# Swapping residues in an antibody Fv against a PC4 C-terminal domain protein

The target is the transcriptional coactivator p15 (PC4) C-terminal domain-containing protein from Eubacteriales.

Target sequence: MADFKNKAAKMGGQSFVVDIKCKQNHTWQGNVTWVEQKKTLPFRSALELLKLMDSAMEAMAPEEEKPEDWQ

Starting Fv, numbered sequentially along each chain: VH: QVQLLESGGGLVQPGGSLRLSCAASGFTISTKEISWVRQAPGKGLEWVSGIEGRLGLTYYADSVKGRFTISRDNSKNTLYLQMNSLRAEDTAVYYCARLLPYFSIDKTRPYWGQGTLVTVSS VL: QSVLTQPPSASGTPGQRVTISCSGSSSNIGSYDVSWYQQLPGTAPKLLIYKDDERPSGVPDRFSGSKSGTSASLAISGLQSEDEADYYCSAIDYSTDTHVFGGGTKLTVL

Structure prediction before any mutation:
């Protein structure tokens, strides 16, 4: 696959679909899908939803160098 | 390149205190979740505490709640673990680590320091 | 006692296939990605598998991961003497908002 998308260039935004399935004890619960990576995770509170989305932004943040696994 | 370097371990009596440090380089410490993970001699890995990057929320294993405090100094790019009321079962090598987040991508990698030994004995 | 359960030991002979199990619950393995680490004596853990079954660049393809329900498995085919090490599974656990590790498996190559 071509390395056509510089990860730094994609740091401007990521897309999420939030499916709020129920409110238990007046909390948001449901699933969040990270559109670009096609991955869905559950959340059980609004704070957890923010943590999940922030973890995707952390994963996309540029780093100075990649590690050398196994070398 | 990302590096994590722990220091501050040593010998301490039960009930005593130590502060561990983890100097980070190759990234800004406030942008990534960083954890302390310990390993008692001959035993497995146990996650101890963590601090979220941008949110700054702190988390603790039940075994250390109320005794340990995680913090960071962004001007020094350094993570700390203040350990109070130490017990013999806290004896371990303590690693500073960037563990895998909730969401990972193909190039997401964990990073571990070399560890620092804490011995709690009379 | 660890949240994730692994056999304390495993063994095989060179060339054989060995599997290491990791049993968890719906709050961890059932909901979030599993990772596997190799730890050689005196060193920090090293990533072998992430996102349940993916290898980081440079990890030999004889290492493979899988997950079914709340259980995960690491398989090592073509076993080599340098594979002798401790192996840990790991995941995030939403009931405690922490990372959890298995108790570790000591692999012996006979």

Every structure here is a computed prediction, and every outcome comes from evaluating the modelled interface rather than from measurement.

## 1. Light-chain S57->N

Light-chain S57->N ranks about level with the parent, which is the starting Fv. In CDR-L2, the serine only grazes D69 and W70 in the target's acidic tail. The longer asparagine rests against D69, and light-chain Y32 gains a hydrogen bond to the backbone of target P42. Exchanging one small polar side chain for another seems to matter little here, and the swap is not kept.

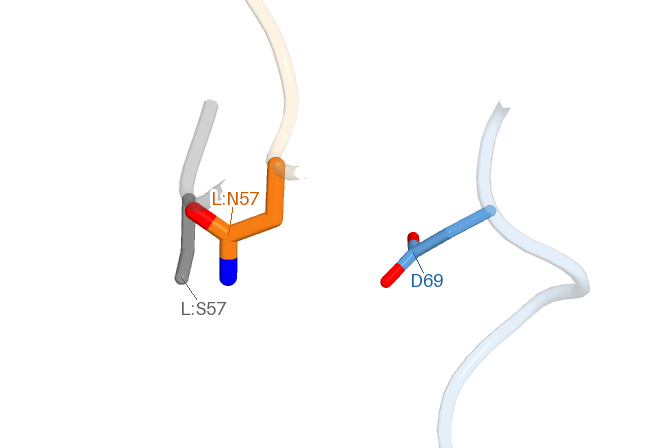
Light-chain S57->N beside target D69, with the old side chain in gray, the new one in orange and target residues in blue. In every panel, a dashed line is a polar contact in that particular model; only those that persist from model to model count as bonds in the text.

## 2. Heavy-chain R98->N/R109->F and light-chain S95->G

Heavy-chain R98->N/R109->F with light-chain S95->G ranks far lower than the parent. Both CDR-H3 arginines face the target's tail: R98 forms a salt bridge with E63, while R109 forms one with D69 and lies against P67. Light-chain S95 merely brushes target R44. The mutant cannot be placed reliably, so its contacts are unknown. Losing positive charge opposite an acidic segment is a plausible cause, though no swap is tested alone.

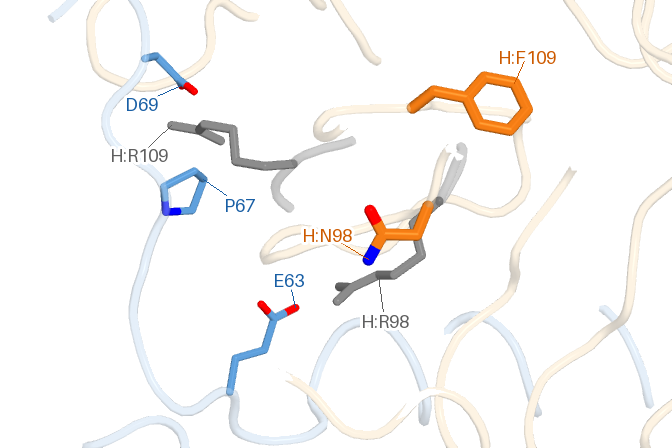
Heavy-chain R98->N/R109->F overlaid on the parent's pose, near target E63, P67 and D69.

## 3. Heavy-chain K32->P/L55->F/R98->L

With heavy-chain K32->P/L55->F/R98->L, the Fv underperforms in silico. In the parent, K32 of CDR-H1 hydrogen-bonds to the backbone of target E58 and joins R98 in pairing with target E63. L55 of CDR-H2 leans on target K51. The mutant has no dependable pose, but it removes both charged partners of E63, and proline may also distort CDR-H1. The parent stays.

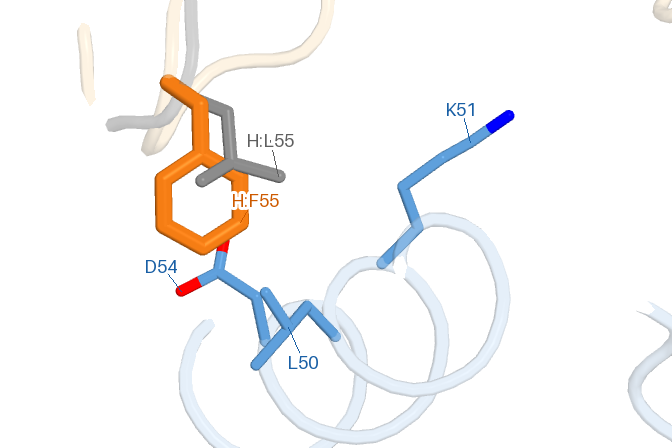
Heavy-chain L55->F overlaid on the parent's pose, near target L50, K51 and D54.

## 4. Heavy-chain E33->H/L55->D/L57->V

Heavy-chain E33->H/L55->D/L57->V leaves the ranking essentially unchanged. Histidine keeps the hydrogen bond from position 33 to target E58, as it can because the bond uses the binder's backbone. In CDR-H2, D55 trades contact with target K51 for a like charge near target D54, and the shorter V57 no longer reaches target L47. Heavy-chain Y102 loses its hydrogen bond to target K51, while heavy-chain K32 gains one to the backbone of target A61. Either the lost contacts are worth little or the changes offset each other. None of the swaps is retained.

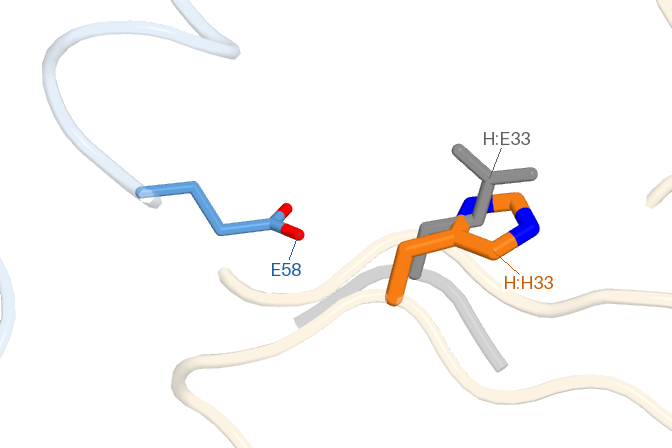
Heavy-chain E33->H beside target E58.

## 5. Heavy-chain G53->S

Heavy-chain G53->S makes no real difference to the ranking. The CDR-H2 glycine sits just within reach of target E58, and serine adds a hydrogen bond to target D54. Meanwhile target K51 loses its contact with heavy-chain L55 and its hydrogen bond with heavy-chain Y102. A small side chain appears to fit, but the losses may cancel the new bond. The parent keeps glycine.

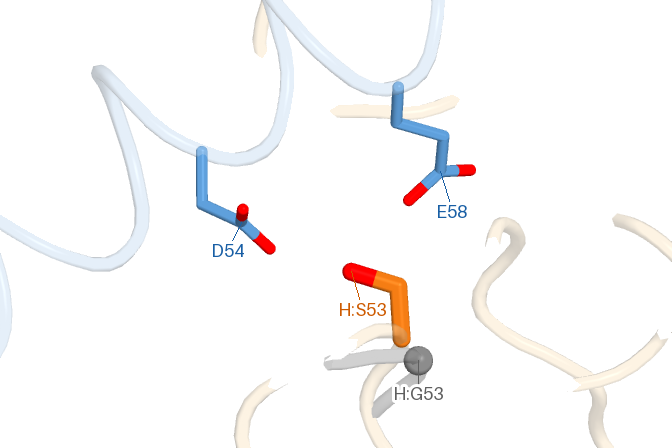
Heavy-chain G53->S with target D54 and E58.

## 6. Heavy-chain K32->F

Heavy-chain K32->F outperforms the parent in silico. The lysine's salt bridge to target E63 and hydrogen bond to the E58 backbone give way to a ring lying against target E58 and A61, where the helix ends. The heavy-chain N-terminus also engages, with Q1 making a backbone hydrogen bond to target E64 and V2 touching target E63. Since heavy-chain R98 still pairs with E63, the lysine's charge was probably dispensable, and covering the end of the helix seems worth more. This mutant becomes the parent.

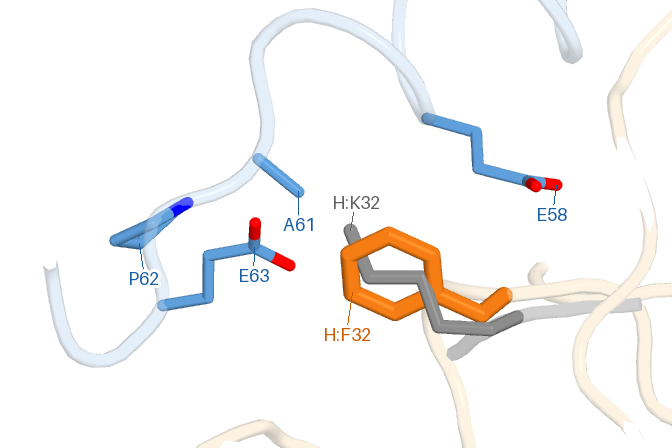
Heavy-chain K32->F among target E58, A61, P62 and E63.

## 7. Heavy-chain R98->K

The conservative swap heavy-chain R98->K ranks lower than the new parent. Lysine still forms the salt bridge to target E63, so the contacts alone do not explain the drop. Arginine's longer reach and flat guanidinium group may hold the carboxylate better, or better support the base of CDR-H3. Positive charge alone is apparently not enough, and R98 stays.

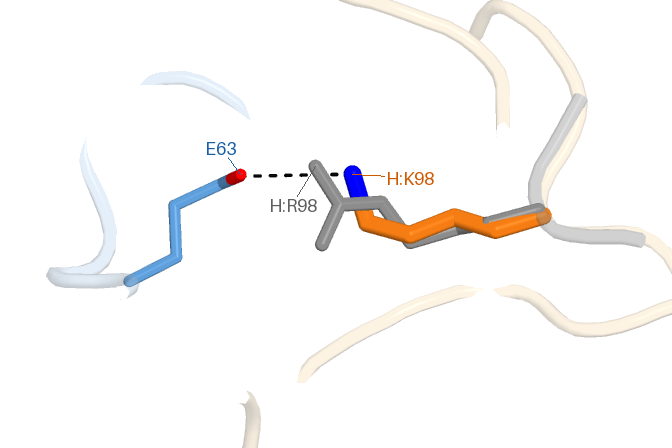
Heavy-chain R98->K opposite target E63.

## 8. Heavy-chain G53->A/F103->M

Heavy-chain G53->A/F103->M ranks higher. F103 of CDR-H3 occupies a largely hydrophobic patch between the target's strands and helix, formed by V32, W34, K39, L41, L52 and A56. Methionine keeps W34, L41 and L52, along with the backbone hydrogen bond to target S55. A53 makes only light contact with target D54 and E58.

Around them, heavy-chain E33 gains a salt bridge to target K51, and heavy-chain P101 and I105 settle against target S55 and A59 respectively, although the bond from heavy-chain Q1 to target E64 goes. Flexible methionine may let the loop seat better, but the alanine could contribute too. Both swaps carry forward.

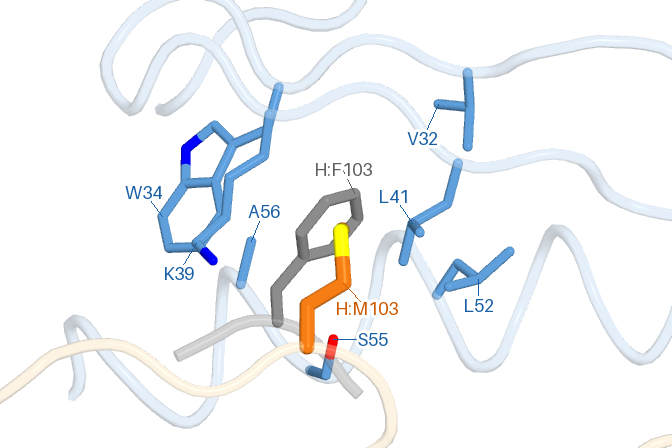
Heavy-chain F103->M among target V32, W34, K39, L41, L52, S55 and A56.

## 9. Heavy-chain P101->Y/K107->R/T108->V

The ranking falls steeply with heavy-chain P101->Y/K107->R/T108->V. All lie in CDR-H3, where the parent's P101 touches target S55, K107 hydrogen-bonds to the backbone of target A59, and T108 has no lasting contact. The mutant's binding mode is unresolved. Tyrosine may be too large so close to the helix, or the swaps together may reshape the loop. The parent is unchanged.

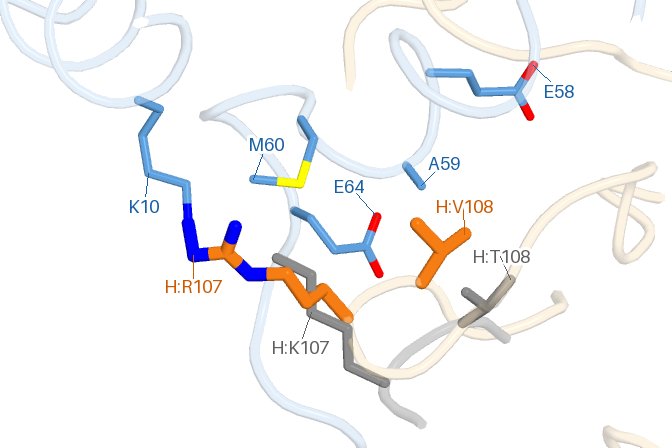
Heavy-chain K107->R/T108->V with target K10, E58, A59, M60 and E64.

## 10. Heavy-chain T31->Y/R98->L/M103->F

Heavy-chain T31->Y/R98->L/M103->F underperforms by a wide margin in silico. T31 of CDR-H1 only skims target E58 and A61, R98 holds target E63, and M103 sits in the hydrophobic patch. No trustworthy pose emerges for the mutant. Earlier parents accommodate F103, so suspicion falls more on the lost salt bridge or the bulky Y31. All three swaps are dropped.

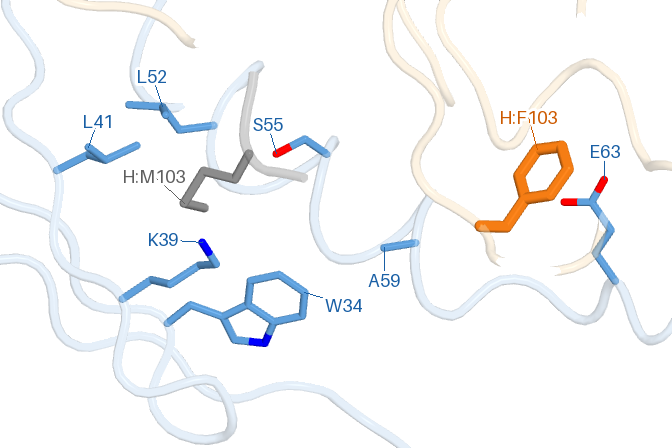
Heavy-chain M103->F overlaid on the parent's pose, with target W34, K39, L41, L52 and S55 among the residues drawn.

## 11. Heavy-chain T31->L/E33->S/P101->I

Heavy-chain T31->L/E33->S/P101->I outperforms its parent in silico. L31 makes firmer contact with target A61, and I101 extends along the helix from target S55 to E58 and A59. S33 keeps the backbone hydrogen bond to target E58 and adds one through its side chain, replacing an acid next to an acid with a hydrogen-bond donor.

The salt bridge to target K51 passes from heavy-chain E33 to E52. Heavy-chain Q1 regains its bond to target E64, while heavy-chain R54 loses a salt bridge to target D54. A closer fit around target E58 is a likely explanation, though the credit cannot be divided. This is the new parent.

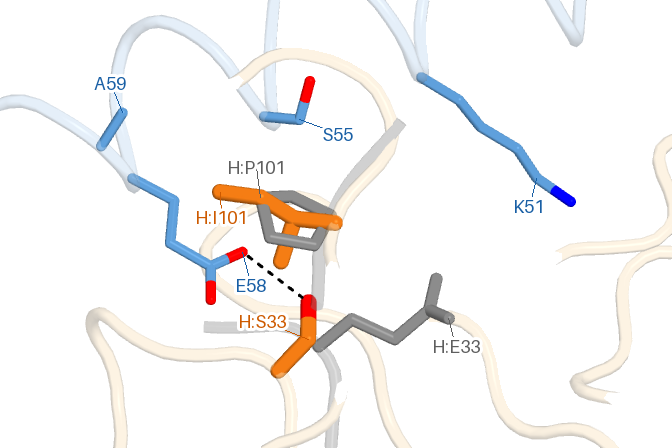
Heavy-chain E33->S/P101->I with target K51, S55, E58 and A59.

## 12. Heavy-chain G26->P/S33->I

Heavy-chain G26->P/S33->I ranks much lower. G26 of CDR-H1 makes a backbone-to-backbone hydrogen bond with target E64, and S33 bonds to target E58. The mutant's pose is too uncertain to read. Proline lacks an amide hydrogen and restricts the backbone, while isoleucine replaces the hydroxyl with branched bulk, so either could be responsible. Neither is kept.

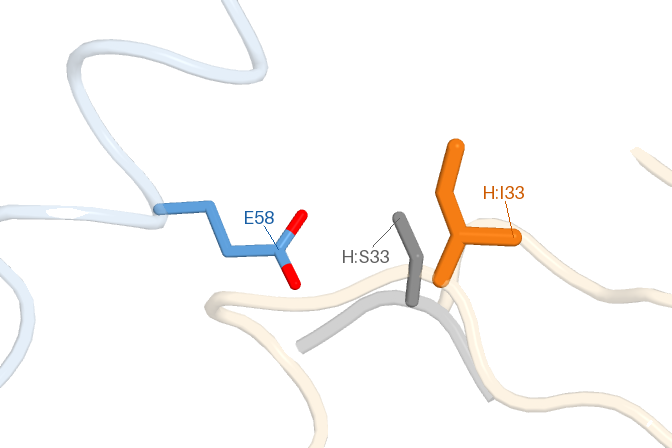
Heavy-chain S33->I overlaid on the parent's pose, beside target E58.

## 13. Heavy-chain T58->I/Y102->I/S104->A

Heavy-chain T58->I/Y102->I/S104->A moves the Fv higher in the ranking. In CDR-H3, Y102 lies against target K51 and L52. Isoleucine gives up K51, keeps L52 and gains a backbone hydrogen bond to target S55. A104 preserves the serine's backbone bond to target K39, and position 58 in CDR-H2 makes no consistent contact before or after.

Heavy-chain R54 loses its contacts with target M57, and light-chain Y32 leaves target L52. Smaller nonpolar side chains may bring CDR-H3 closer to the helix, but no swap is isolated. All three pass into the parent.

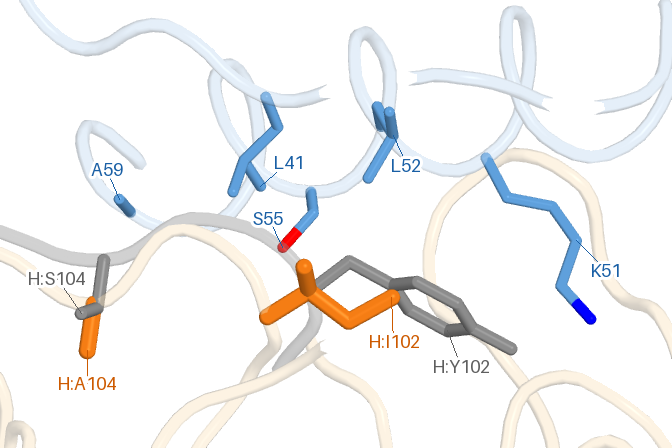
Heavy-chain Y102->I/S104->A with target L41, K51, L52, S55 and A59.

## 14. Heavy-chain M103->R/I105->K

With heavy-chain M103->R/I105->K, the mutant ranks far below the parent. M103 now nestles among target W34, K39, L41, L52, S55 and A56, and I105 covers target W34, Q37 and A59. The prediction settles on no convincing complex for the mutant. Burying positive charges in this greasy patch, next to target K39, would probably be costly. The hydrophobic pair stays.

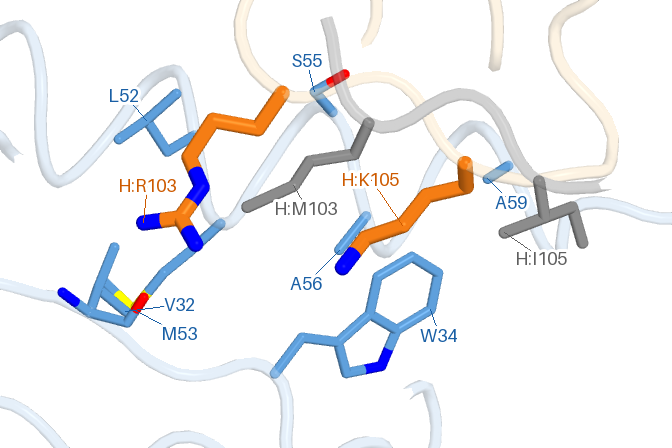
Heavy-chain M103->R/I105->K overlaid on the parent's pose, with target V32, W34, L52, M53, S55, A56 and A59.

## 15. Heavy-chain A53->G/Y59->F/R98->F

Heavy-chain A53->G/Y59->F/R98->F underperforms badly in silico. The swaps remove the methyl group against target E58, the CDR-H2 hydroxyl that bonds to target K51, and the charge that pairs with target E63. The mutant cannot be positioned with any certainty. Earlier parents tolerate G53, and every mutant lacking R98 ranks lower, which points toward the arginine without clearing Y59->F. The parent stands.

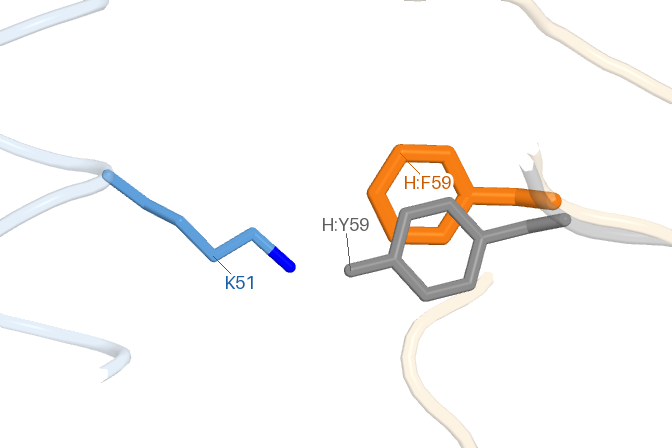
Heavy-chain Y59->F overlaid on the parent's pose, beside target K51.

## 16. Heavy-chain S33->F

On its own, heavy-chain S33->F ranks far lower than the parent. The backbone hydrogen bond to target E58 survives, but the side-chain bond is gone, and neighbouring heavy-chain F32 loses contact with target E63. Glutamate and histidine are accommodated here in earlier designs, so serine is not the only option. With heavy-chain A53 and I101 now also against target E58, a large ring that cannot donate a hydrogen bond may fit poorly. S33 is retained.

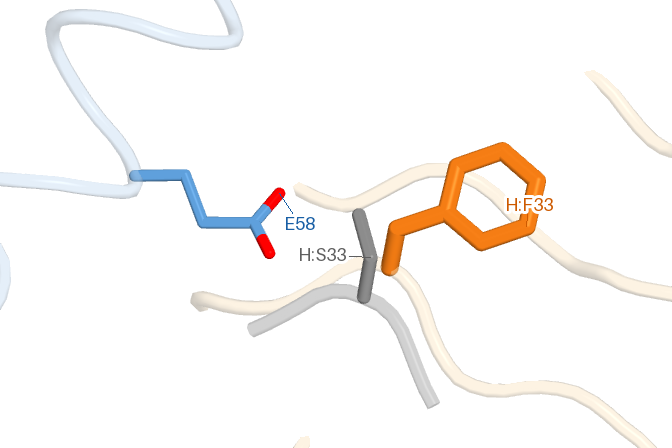
Heavy-chain S33->F beside target E58.

## The final design

The best design overall is mutant 13, which ranks far higher than the starting Fv and has a confidently predicted interface. It carries heavy-chain T31->L/K32->F/E33->S/G53->A/T58->I/P101->I/Y102->I/F103->M/S104->A, with the light chain unchanged.

Final sequence: VH: QVQLLESGGGLVQPGGSLRLSCAASGFTISLFSISWVRQAPGKGLEWVSGIEARLGLIYYADSVKGRFTISRDNSKNTLYLQMNSLRAEDTAVYYCARLLIIMAIDKTRPYWGQGTLVTVSS VL: QSVLTQPPSASGTPGQRVTISCSGSSSNIGSYDVSWYQQLPGTAPKLLIYKDDERPSGVPDRFSGSKSGTSASLAISGLQSEDEADYYCSAIDYSTDTHVFGGGTKLTVL

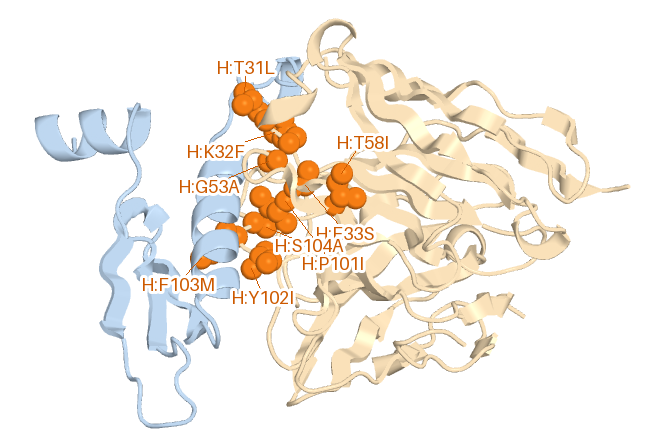
The whole final complex, with the target in pale blue, the Fv in pale orange and side chains that differ from the start as orange spheres.

## What this target wants from a binder

The predictions favor a nonpolar CDR-H3 against the patch around target W34, L41 and L52 and the adjoining helix. Heavy-chain I101, I102, M103 and I105 supply the surface, and backbone hydrogen bonds to target S55 and K39 hold the loop in place. Apart from the original I105, these residues arrive in combinations, so the evidence supports the set more than any one member.

At the end of the target helix, the predictions favor an aromatic ring at heavy-chain 32 over lysine, and a small hydrogen-bond donor at heavy-chain 33 facing target E58. Target E63 is best served by arginine at heavy-chain 98, where even lysine falls short. Single swaps support each of these choices.

Polar contacts complete the modelled interface. Heavy-chain E52 and Y59 and light-chain D97 surround target K51, heavy-chain Q1 and G26 bond to target E64, and light-chain S31, Y32 and Y94 meet target R44 and E48.

The predictions argue against replacing heavy-chain R98 or putting a bulky hydrophobe at heavy-chain 33. On the weaker evidence of combined swaps, they also disfavor positive charges at heavy-chain 103 and 105 and prolines at heavy-chain 26 or 32.